# Designing a nanobody against an HPt domain-containing protein

The target is an HPt domain-containing protein from Verrucomicrobiota.

Target sequence: MSNENLIDPEAIENLRALSPDDGDGFLRDIIGIYIEDTPKRVQEMKESLVAADQPKFTRAAHSIKGSSSNIGATEVRALAEKLEHDSRNNGLAGLEARIAQLEASFAATCVQLAKIVPQG

Starting nanobody, numbered sequentially rather than by an antibody scheme: QWQLVESGGGLVQAGGSLRLSCTASGFTIEDKLVGWYRQTAGNEREWVAFIEHEDIPGYADSVKGRFTISRDNAKNTVYLQMNSLKPEDTAVYYCATLDSEGRKSRPYWGQGTPVTVSS

The predicted pose of the binder on its target:
Amino acid sequence: MSNENLIDPEAIENLRALSPDDGDGFLRDIIGIYIEDTPKRVQEMKESLVAADQPKFTRAAHSIKGSSSNIGATEVRALAEKLEHDSRNNGLAGLEARIAQLEASFAATCVQLAKIVPQG
Amino acid sequence: QWQLVESGGGLVQAGGSLRLSCTASGFTIEDKLVGWYRQTAGNEREWVAFIEHEDIPGYADSVKGRFTISRDNAKNTVYLQMNSLKPEDTAVYYCATLDSEGRKSRPYWGQGTPVTVSS
């Protein structure tokens, strides 16, 4: 179980430093978009597998890697990075289980994000 | 090397408009989280607006409805359209980005463009 350090605290502090004294308003907005948007990118990966659309799959993985990096979601970023690399270089065979792994990591990451900045 | 350059600041009367530009060189602005921030002397920087990697914008309450952020990938530029300007909007405006694709997770800042709104 690798749920320790799912969120790099330095990344969170870097976001806080961009907008000090706003009661975490900026941080909350960025995290909120991540939580809402990432499931859409996962759905695009699933649809791309069905459609055999390798470029679309790779772009969705790239997007998840980027947004995860911005907020310090280290495990999701690493899973997305490997999906991006493998889909680009080796095609789409055998990626279903790894998408499920990413979804589980994202769910656990969202639990940790809720403790950092409550949404709502 | 990686640079962000702000432009478009100046002197404008209250109620007026300005469009700020943040142009990247050495990298592509596409897919980047880009923010606009402003600072007056003796104060901390204040977040104004951001546009995230899927072009979803966010705004500080003080500028919501008056300012619009947008991105033009062909020009490698992010814009901040500032309408209905108030003297309280007077500040040096900076853009910044975060890039985490194998780089240290520190923001890259521009040099700033001053905006003065006279009453």
């Amino acid at each position: 179980m690798s749920n320790e350090n799912l969120i790099d605290p330095e990344a969170i502090e870097n976001l806080r430093a961009l907008s000090p004294d706003d009661g975490d308003g900026f941080l909350r907005d960025i995290i909120g978009i991540y939580i809402e948007d990432t499931p859409k990118r996962v759905q695009e990966m699933k649809e791309s597998l069905v459609a055999a659309d390798q470029p679309k799959f790779t772009r969705a993985a790239h997007s998840i890697k980027g947004s995860s990096s911005n907020i310090g979601a280290t495990e999701v970023r690493a899973l997305a990075e490997k999906l991006e690399h493998d889909s680009r270089n080796n095609g789409l065979a055998g990626l279903e289980a790894r998408i499920a792994q990413l979804e589980a990591s994202f769910a656990a990451t969202c639990v940790q994000l809720a403790k950092i900045v409550p949404q709502g | 090397q990686w640079q962000l350059v702000e432009s478009g600041g100046g002197l404008v009367q209250a109620g007026g408009s300005l469009r700020l530009s943040c142009t990247a060189s050495g990298f592509t602005i596409e897919d980047k989280l880009v923010g606009w921030y402003r600072q007056t002397a003796g104060n901390e920087r204040e977040w104004v607006a951001f546009i995230e990697h899927e072009d979803i914008p966010g705004y500080a309450d003080s500028v919501k409805g008056r300012f619009t952020i947008s991105r033009d990938n062909a020009k490698n530029t992010v814009y901040l359209q500032m309408n209905s300007l108030k003297p309280e909007d007077t500040a040096v405006y900076y853009c910044a980005t975060l890039d985490s694709e194998g780089r240290k997770s520190r923001p890259y800042w521009g040099q700033g463009t001053p905006v003065t709104v006279s009453s």

Every structure and binding outcome described here is a computational prediction, not a measurement.

## The CDR3 loop and the CDR2 face

What happens when the binder's CDR3 receives S100N and S105Y together?

Result: The pair is predicted to be beneficial, and this mutant becomes the parent. Ser100 only grazes target Ser69, whereas Asn100 rests against it and hydrogen-bonds to target Asn70. Tyr105 keeps the backbone hydrogen bond to target Asn14 and spreads across the target's Asp8, Glu10, Ala11, Asn14 and Gly72. Both larger side chains reach surface that the serines leave unused, so either or both could account for the gain.

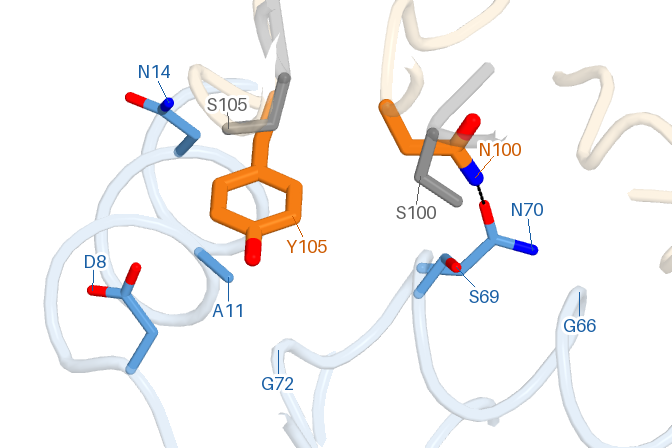
S100N and S105Y near target Asp8, Ala11, Asn14, Ser69 and Asn70, with old side chains gray, new ones orange and target residues blue. Throughout, dashed lines are the polar contacts of just the one model drawn; the text follows the consensus of the predictions, so the two can differ.

How does the parent respond to E54Q and P57M in CDR2?

Result: Predicted affinity is lower, so the parent stays. Gln54 still hydrogen-bonds to target Ser63, but its neutral amide cannot reproduce the salt bridge between Glu54 and target Arg41. Position 57 hardly meets target Ile33 with either side chain. Nearby, binder Phe50 loses contact with target Asp29, and binder His53 loses a hydrogen bond to target Ser63. The missing charge and a change in loop shape are both plausible causes.

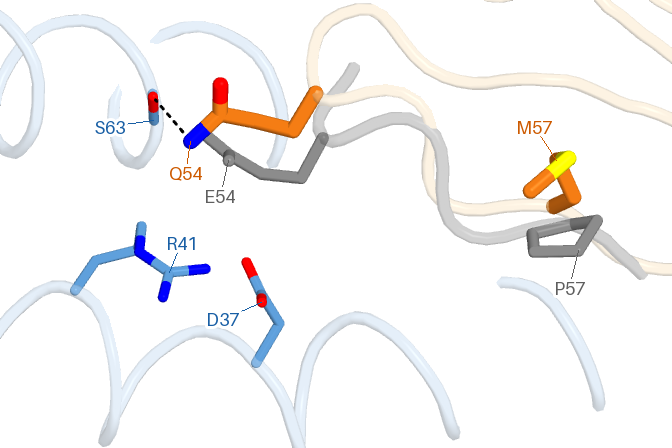
E54Q and P57M with target Asp37, Arg41 and Ser63.

What do F50I and E52L do on the same face?

Result: This mutant is predicted to bind worse and is set aside. The Phe50 ring spans target Phe26, Asp29, Ile30 and Ile33, while the smaller isoleucine reaches only Phe26 and Ile30. Leu52 stays against target Ile33 and removes a negative charge near target Asp37. Binder Leu33 also parts from target Ile30, and binder Trp47 and His53 each lose a hydrogen bond. Losing the broad ring may outweigh any relief from repulsion.

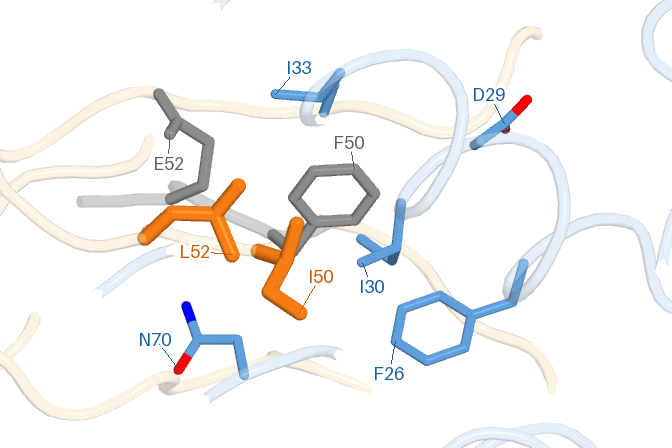
F50I and E52L with target Phe26, Asp29, Ile30 and Ile33.

What about E52M on its own?

Result: Predicted affinity is higher, and Met52 is carried forward in the new parent. Glu52 lies against target Ile33 with its charge close to the like-charged target Asp37. Methionine is neutral and flexible, and it contacts both Ile30 and Ile33 on the target, which probably suits this hydrophobic patch better. Binder His53 exchanges a hydrogen bond to the backbone of target Ser63 for one to target Asp37. The gain comes even though binder Trp47 loses contacts with target Ser19 and Asp29.

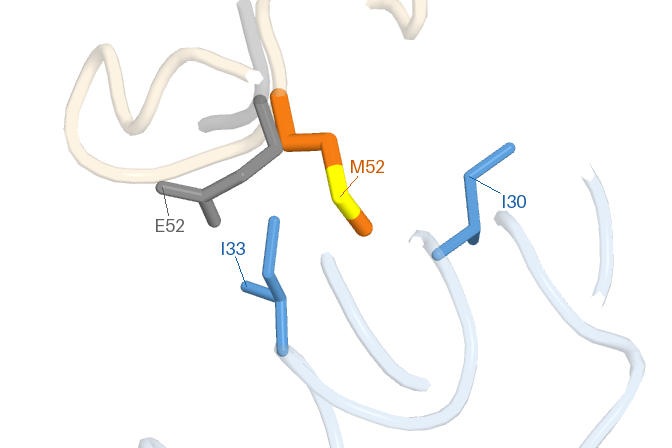
E52M beside target Ile30 and Ile33.

## The polar rim and the hydrophobic patches

Does lengthening an acidic CDR1 side chain with D31E matter?

Result: The replacement is predicted to be neutral and is not kept. Asp31 hydrogen-bonds to target His62, whereas Glu31 only skims the target's His62, Ser63 and Asn70. That bond appears to contribute little, perhaps because water can satisfy the same groups.

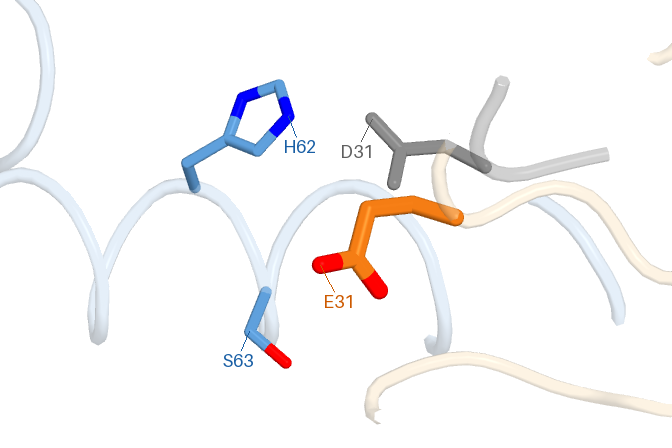
D31E near target His62 and Ser63.

What follows from E54I in CDR2?

Result: It is predicted to be deleterious, and the parent keeps Glu54. Glutamate lies against target Arg41 and hydrogen-bonds to target Ser63. Isoleucine touches target Asp37 and Ser63, but its side chain offers neither charge nor hydrogen bonding. Binder His53 also shifts its hydrogen bond from target Asp37 to the backbone of target Ser63. Together with the earlier Gln54 mutant, this suggests that the site prefers an acidic partner.

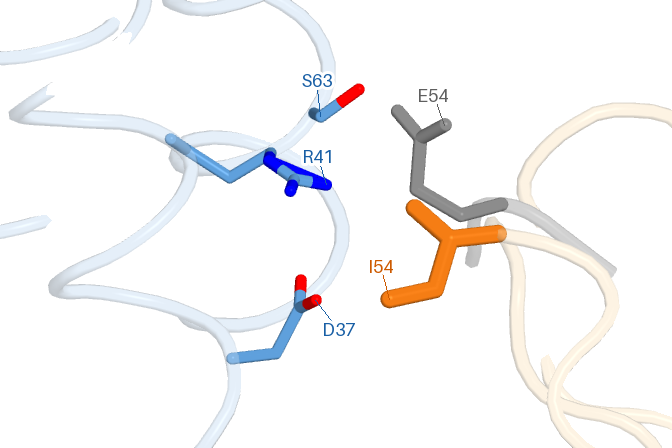
E54I among target Asp37, Arg41 and Ser63.

How do L33I in CDR1 and R106Y in CDR3 fare together?

Result: Predicted affinity is about the same, leaving the parent unchanged. Ile33 preserves the leucine's contact with target Ile30 and adds one with target Asn70, which also gains a hydrogen bond from the backbone of binder Asp31. Position 106 scarcely reaches target Asn14 as either arginine or tyrosine. One conservative replacement and one peripheral replacement seem to leave the main interactions intact.

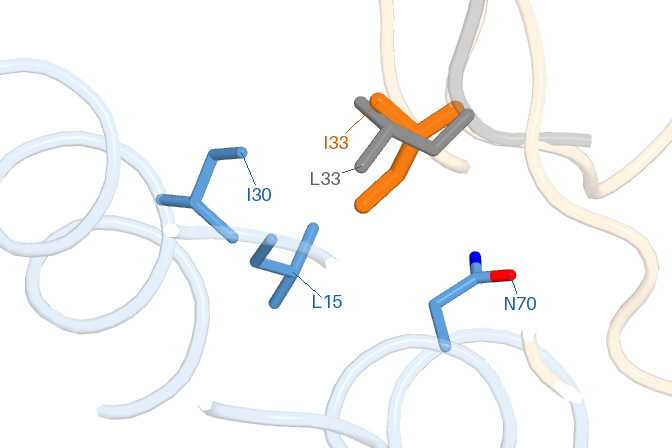
L33I with target Leu15, Ile30 and Asn70.

What is the effect of F50Y in CDR2 combined with L98K in CDR3?

Result: The mutant is predicted to bind far worse and is dropped. The contacts alone do not explain this: Tyr50 meets the same target residues as Phe50, and Lys98, like Leu98, meets target Asn14, Leu15 and Leu18. A possible cause is the cost of stripping water from a lysine charge or a tyrosine hydroxyl placed against largely hydrophobic surface. The two effects cannot be separated here.

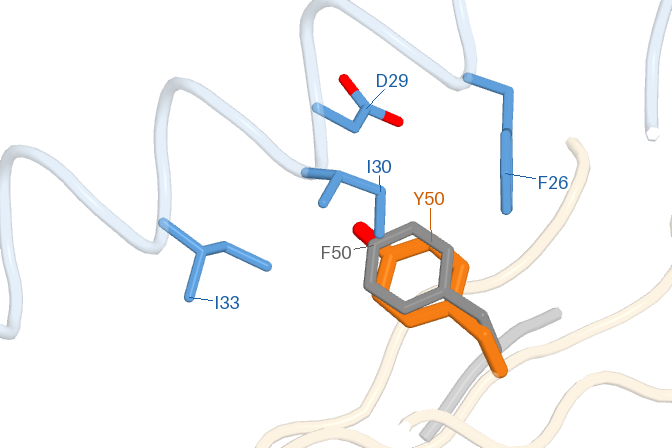
F50Y against target Phe26, Asp29, Ile30 and Ile33.

## Around the target's Asp8 and Asp37

What happens with H53F in CDR2 and Y105S in CDR3?

Result: The combination is predicted to be deleterious, so neither replacement is kept. Phe53 sits against target Asp37 and Ser67 but cannot make the histidine's hydrogen bond to Asp37. Ser105 retains the backbone bond to target Asn14 while giving up the tyrosine's packing on target Asp8, Glu10, Ala11 and Asn14. Either loss could matter, and a new contact between binder Pro107 and target Leu18 apparently does not compensate.

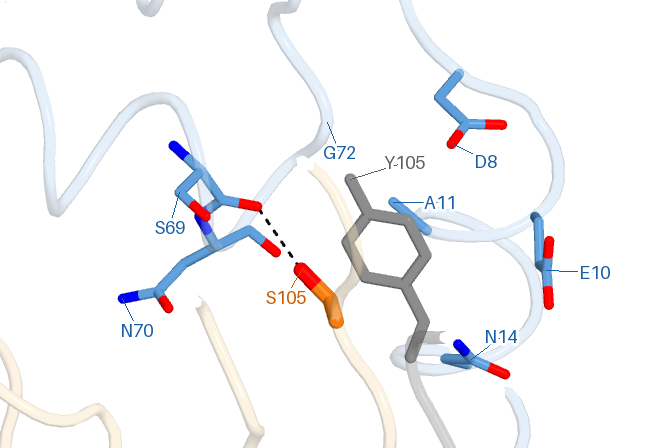
Y105S with target Asp8, Glu10, Ala11, Asn14 and Asn70.

And if Y105S is paired with I56K in CDR2 instead?

Result: Predicted affinity again falls below that of the parent, which is retained. Ile56 contacts target Ile33 and Asp37. Lys56 forms a salt bridge with that aspartate, but it leaves the isoleucine and brings a positive charge close to target Arg41. Ser105 keeps only its backbone bond to target Asn14 and contact with target Glu10. Lost packing and repulsion may together cost more than the salt bridge returns.

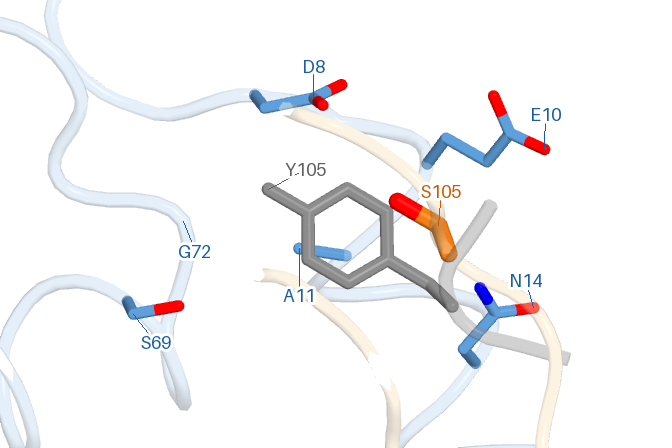
Y105S beside target Asp8, Glu10, Ala11 and Asn14.

What does R103I change in CDR3?

Result: It is predicted to be neutral, and Arg103 stays. The arginine forms a salt bridge with target Asp8, while isoleucine makes no consistent contact with the target. The bridge therefore seems dispensable, as is common for charge pairs exposed to water.

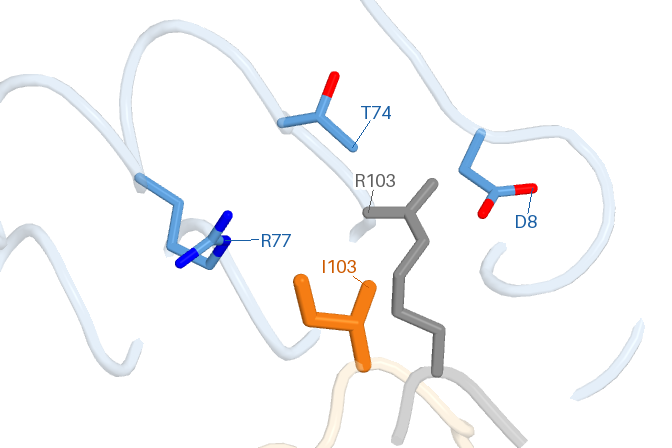
R103I with target Asp8, Thr74 and Arg77.

How does a mutant with L33Q in CDR1 and I56Y in CDR2 compare?

Result: It is predicted to bind far worse and is discarded. In the parent, Leu33 rests on target Ile30, and Ile56 on target Ile33 and Asp37. The mutant cannot be placed reliably on the target, so there are no new contacts to interpret. A polar amide at a hydrophobic contact, or crowding by the tyrosine, could be responsible, but both ideas are conjecture.

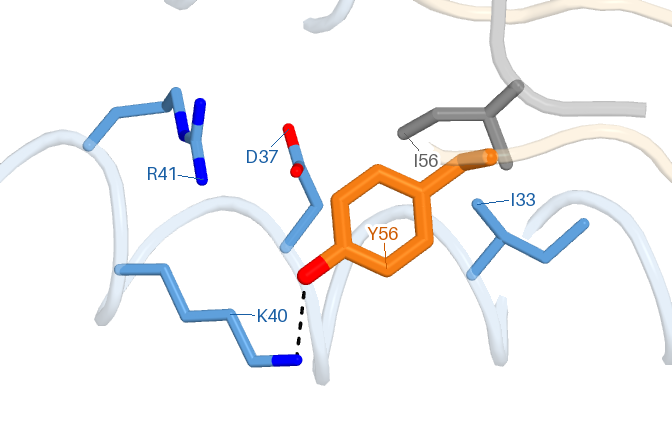
I56Y with target Ile33, Asp37, Lys40 and Arg41.

## Side chains across the three loops

What comes of shortening a CDR1 side chain with D31S?

Result: Predicted affinity is essentially unchanged, and the parent keeps Asp31. Ser31 lacks the aspartate's hydrogen bond to target His62, but its backbone bonds to target Asn70, and binder Glu30 takes over as the histidine's partner. As with D31E, the position appears tolerant.

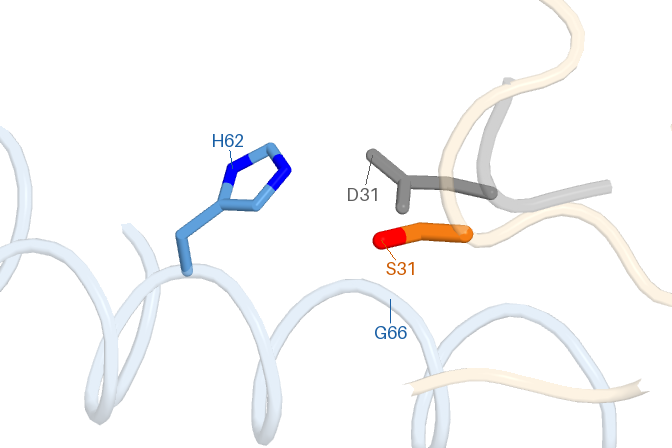
D31S near target His62 and Gly66.

What do L98V and Y105R do together in CDR3?

Result: This mutant is predicted to bind better and becomes the parent. Val98 keeps contact with target Asn14 and Leu18, though it no longer reaches target Leu15. Arg105 trades the tyrosine's broad coverage for salt bridges with target Asp8 and Glu10, preserving the backbone bond to target Asn14. Binder Asn100 now touches target Ala11 and hydrogen-bonds to target Asn14 and to the backbone, rather than the side chain, of target Asn70. Charge complementarity is a plausible explanation, although the smaller valine may also help the loop settle.

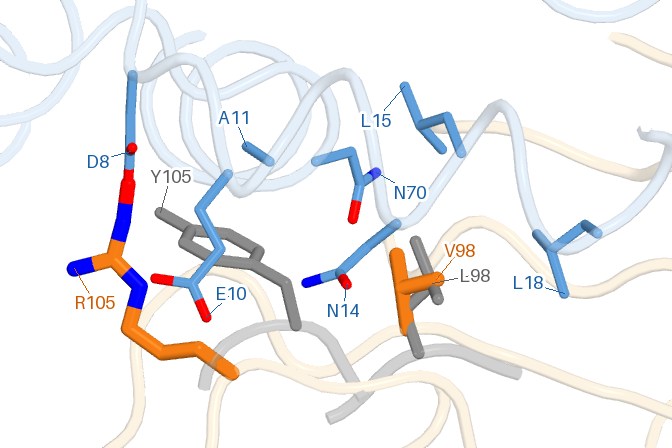
L98V and Y105R with target Asp8, Glu10, Asn14, Leu15 and Leu18.

How does P57I in CDR2 fare by itself?

Result: It is predicted to be strongly deleterious, so Pro57 remains. Neither side chain does more than brush target Ile33, and direct contact cannot explain the drop. However, binder Phe50, Met52 and Glu54 lose their packing on target Asp29, Ile33 and Arg41, respectively, while binder His53 gains contact with target Ser63. Proline restricts the backbone, and it may hold these neighbours in position.

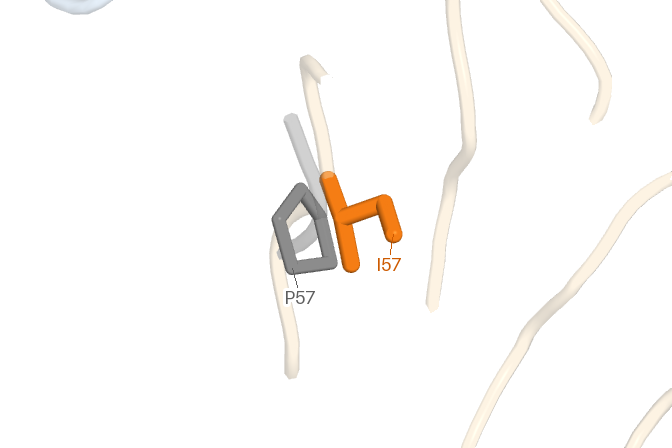
P57I, with no target residue near enough to be drawn.

What is the outcome of V98S with N100H in CDR3?

Result: Predicted affinity is lower, and the parent stands. Ser98 only grazes target Asn14 and Leu18, where valine packs. His100 keeps contact with target Ala11 and hydrogen-bonds to target Asp8, but lacks the asparagine's bonds to target Asn14 and Asn70. Binder Glu101 loses its bond to target Ser69, while binder Pro107 gains contact with target Leu18. Reduced hydrophobic contact and a disrupted polar network may both contribute.

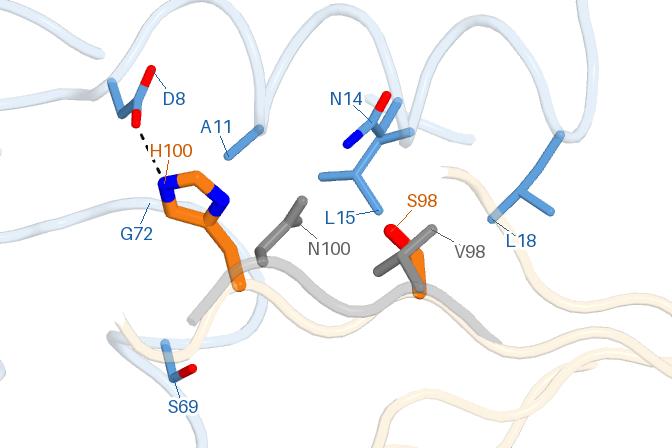
V98S and N100H with target Asp8, Ala11, Asn14, Leu18 and Ser69.

## The whole interface

The best design carries E52M, L98V, S100N and S105R relative to the starting nanobody. It is predicted to bind far better than the start, and its interface is modelled with confidence.

Final sequence: QWQLVESGGGLVQAGGSLRLSCTASGFTIEDKLVGWYRQTAGNEREWVAFIMHEDIPGYADSVKGRFTISRDNAKNTVYLQMNSLKPEDTAVYYCATVDNEGRKRRPYWGQGTPVTVSS

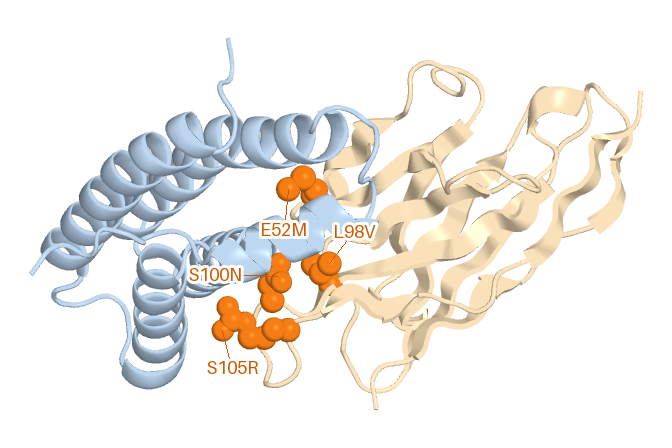
The final complex, with the target pale blue, the binder pale orange and side chains that differ from the start as orange spheres.

The predictions favor a binder that covers two hydrophobic patches with nonpolar side chains. Binder Leu33, Trp47, Phe50, Met52 and Ile56 cover target Phe26, Ile30 and Ile33, with methionine preferred over glutamate at 52. Binder Tyr37, Val98 and Trp109 surround target Leu18, with an aliphatic residue favored at 98.

Around these patches, the predictions favor matched polar groups: binder His53 toward target Asp37, an acidic residue at 54 toward target Arg41 and Ser63, an amide at 100 between target Asn14 and Asn70, and arginine at 105 toward target Asp8 and Glu10. Binder positions 31, 103 and 106 look more forgiving.

They disfavor replacing binder Pro57 despite its minimal contact, removing the charge at 54, and trading hydrophobic packing for polar or charged groups at 33, 56 or 98. Mutants that replace binder Phe50 or shrink 105 to serine are also predicted to bind worse. The preferences at 52, 54 and 57 rest on single replacements, while the others are less certain because they come from paired replacements or contacts alone.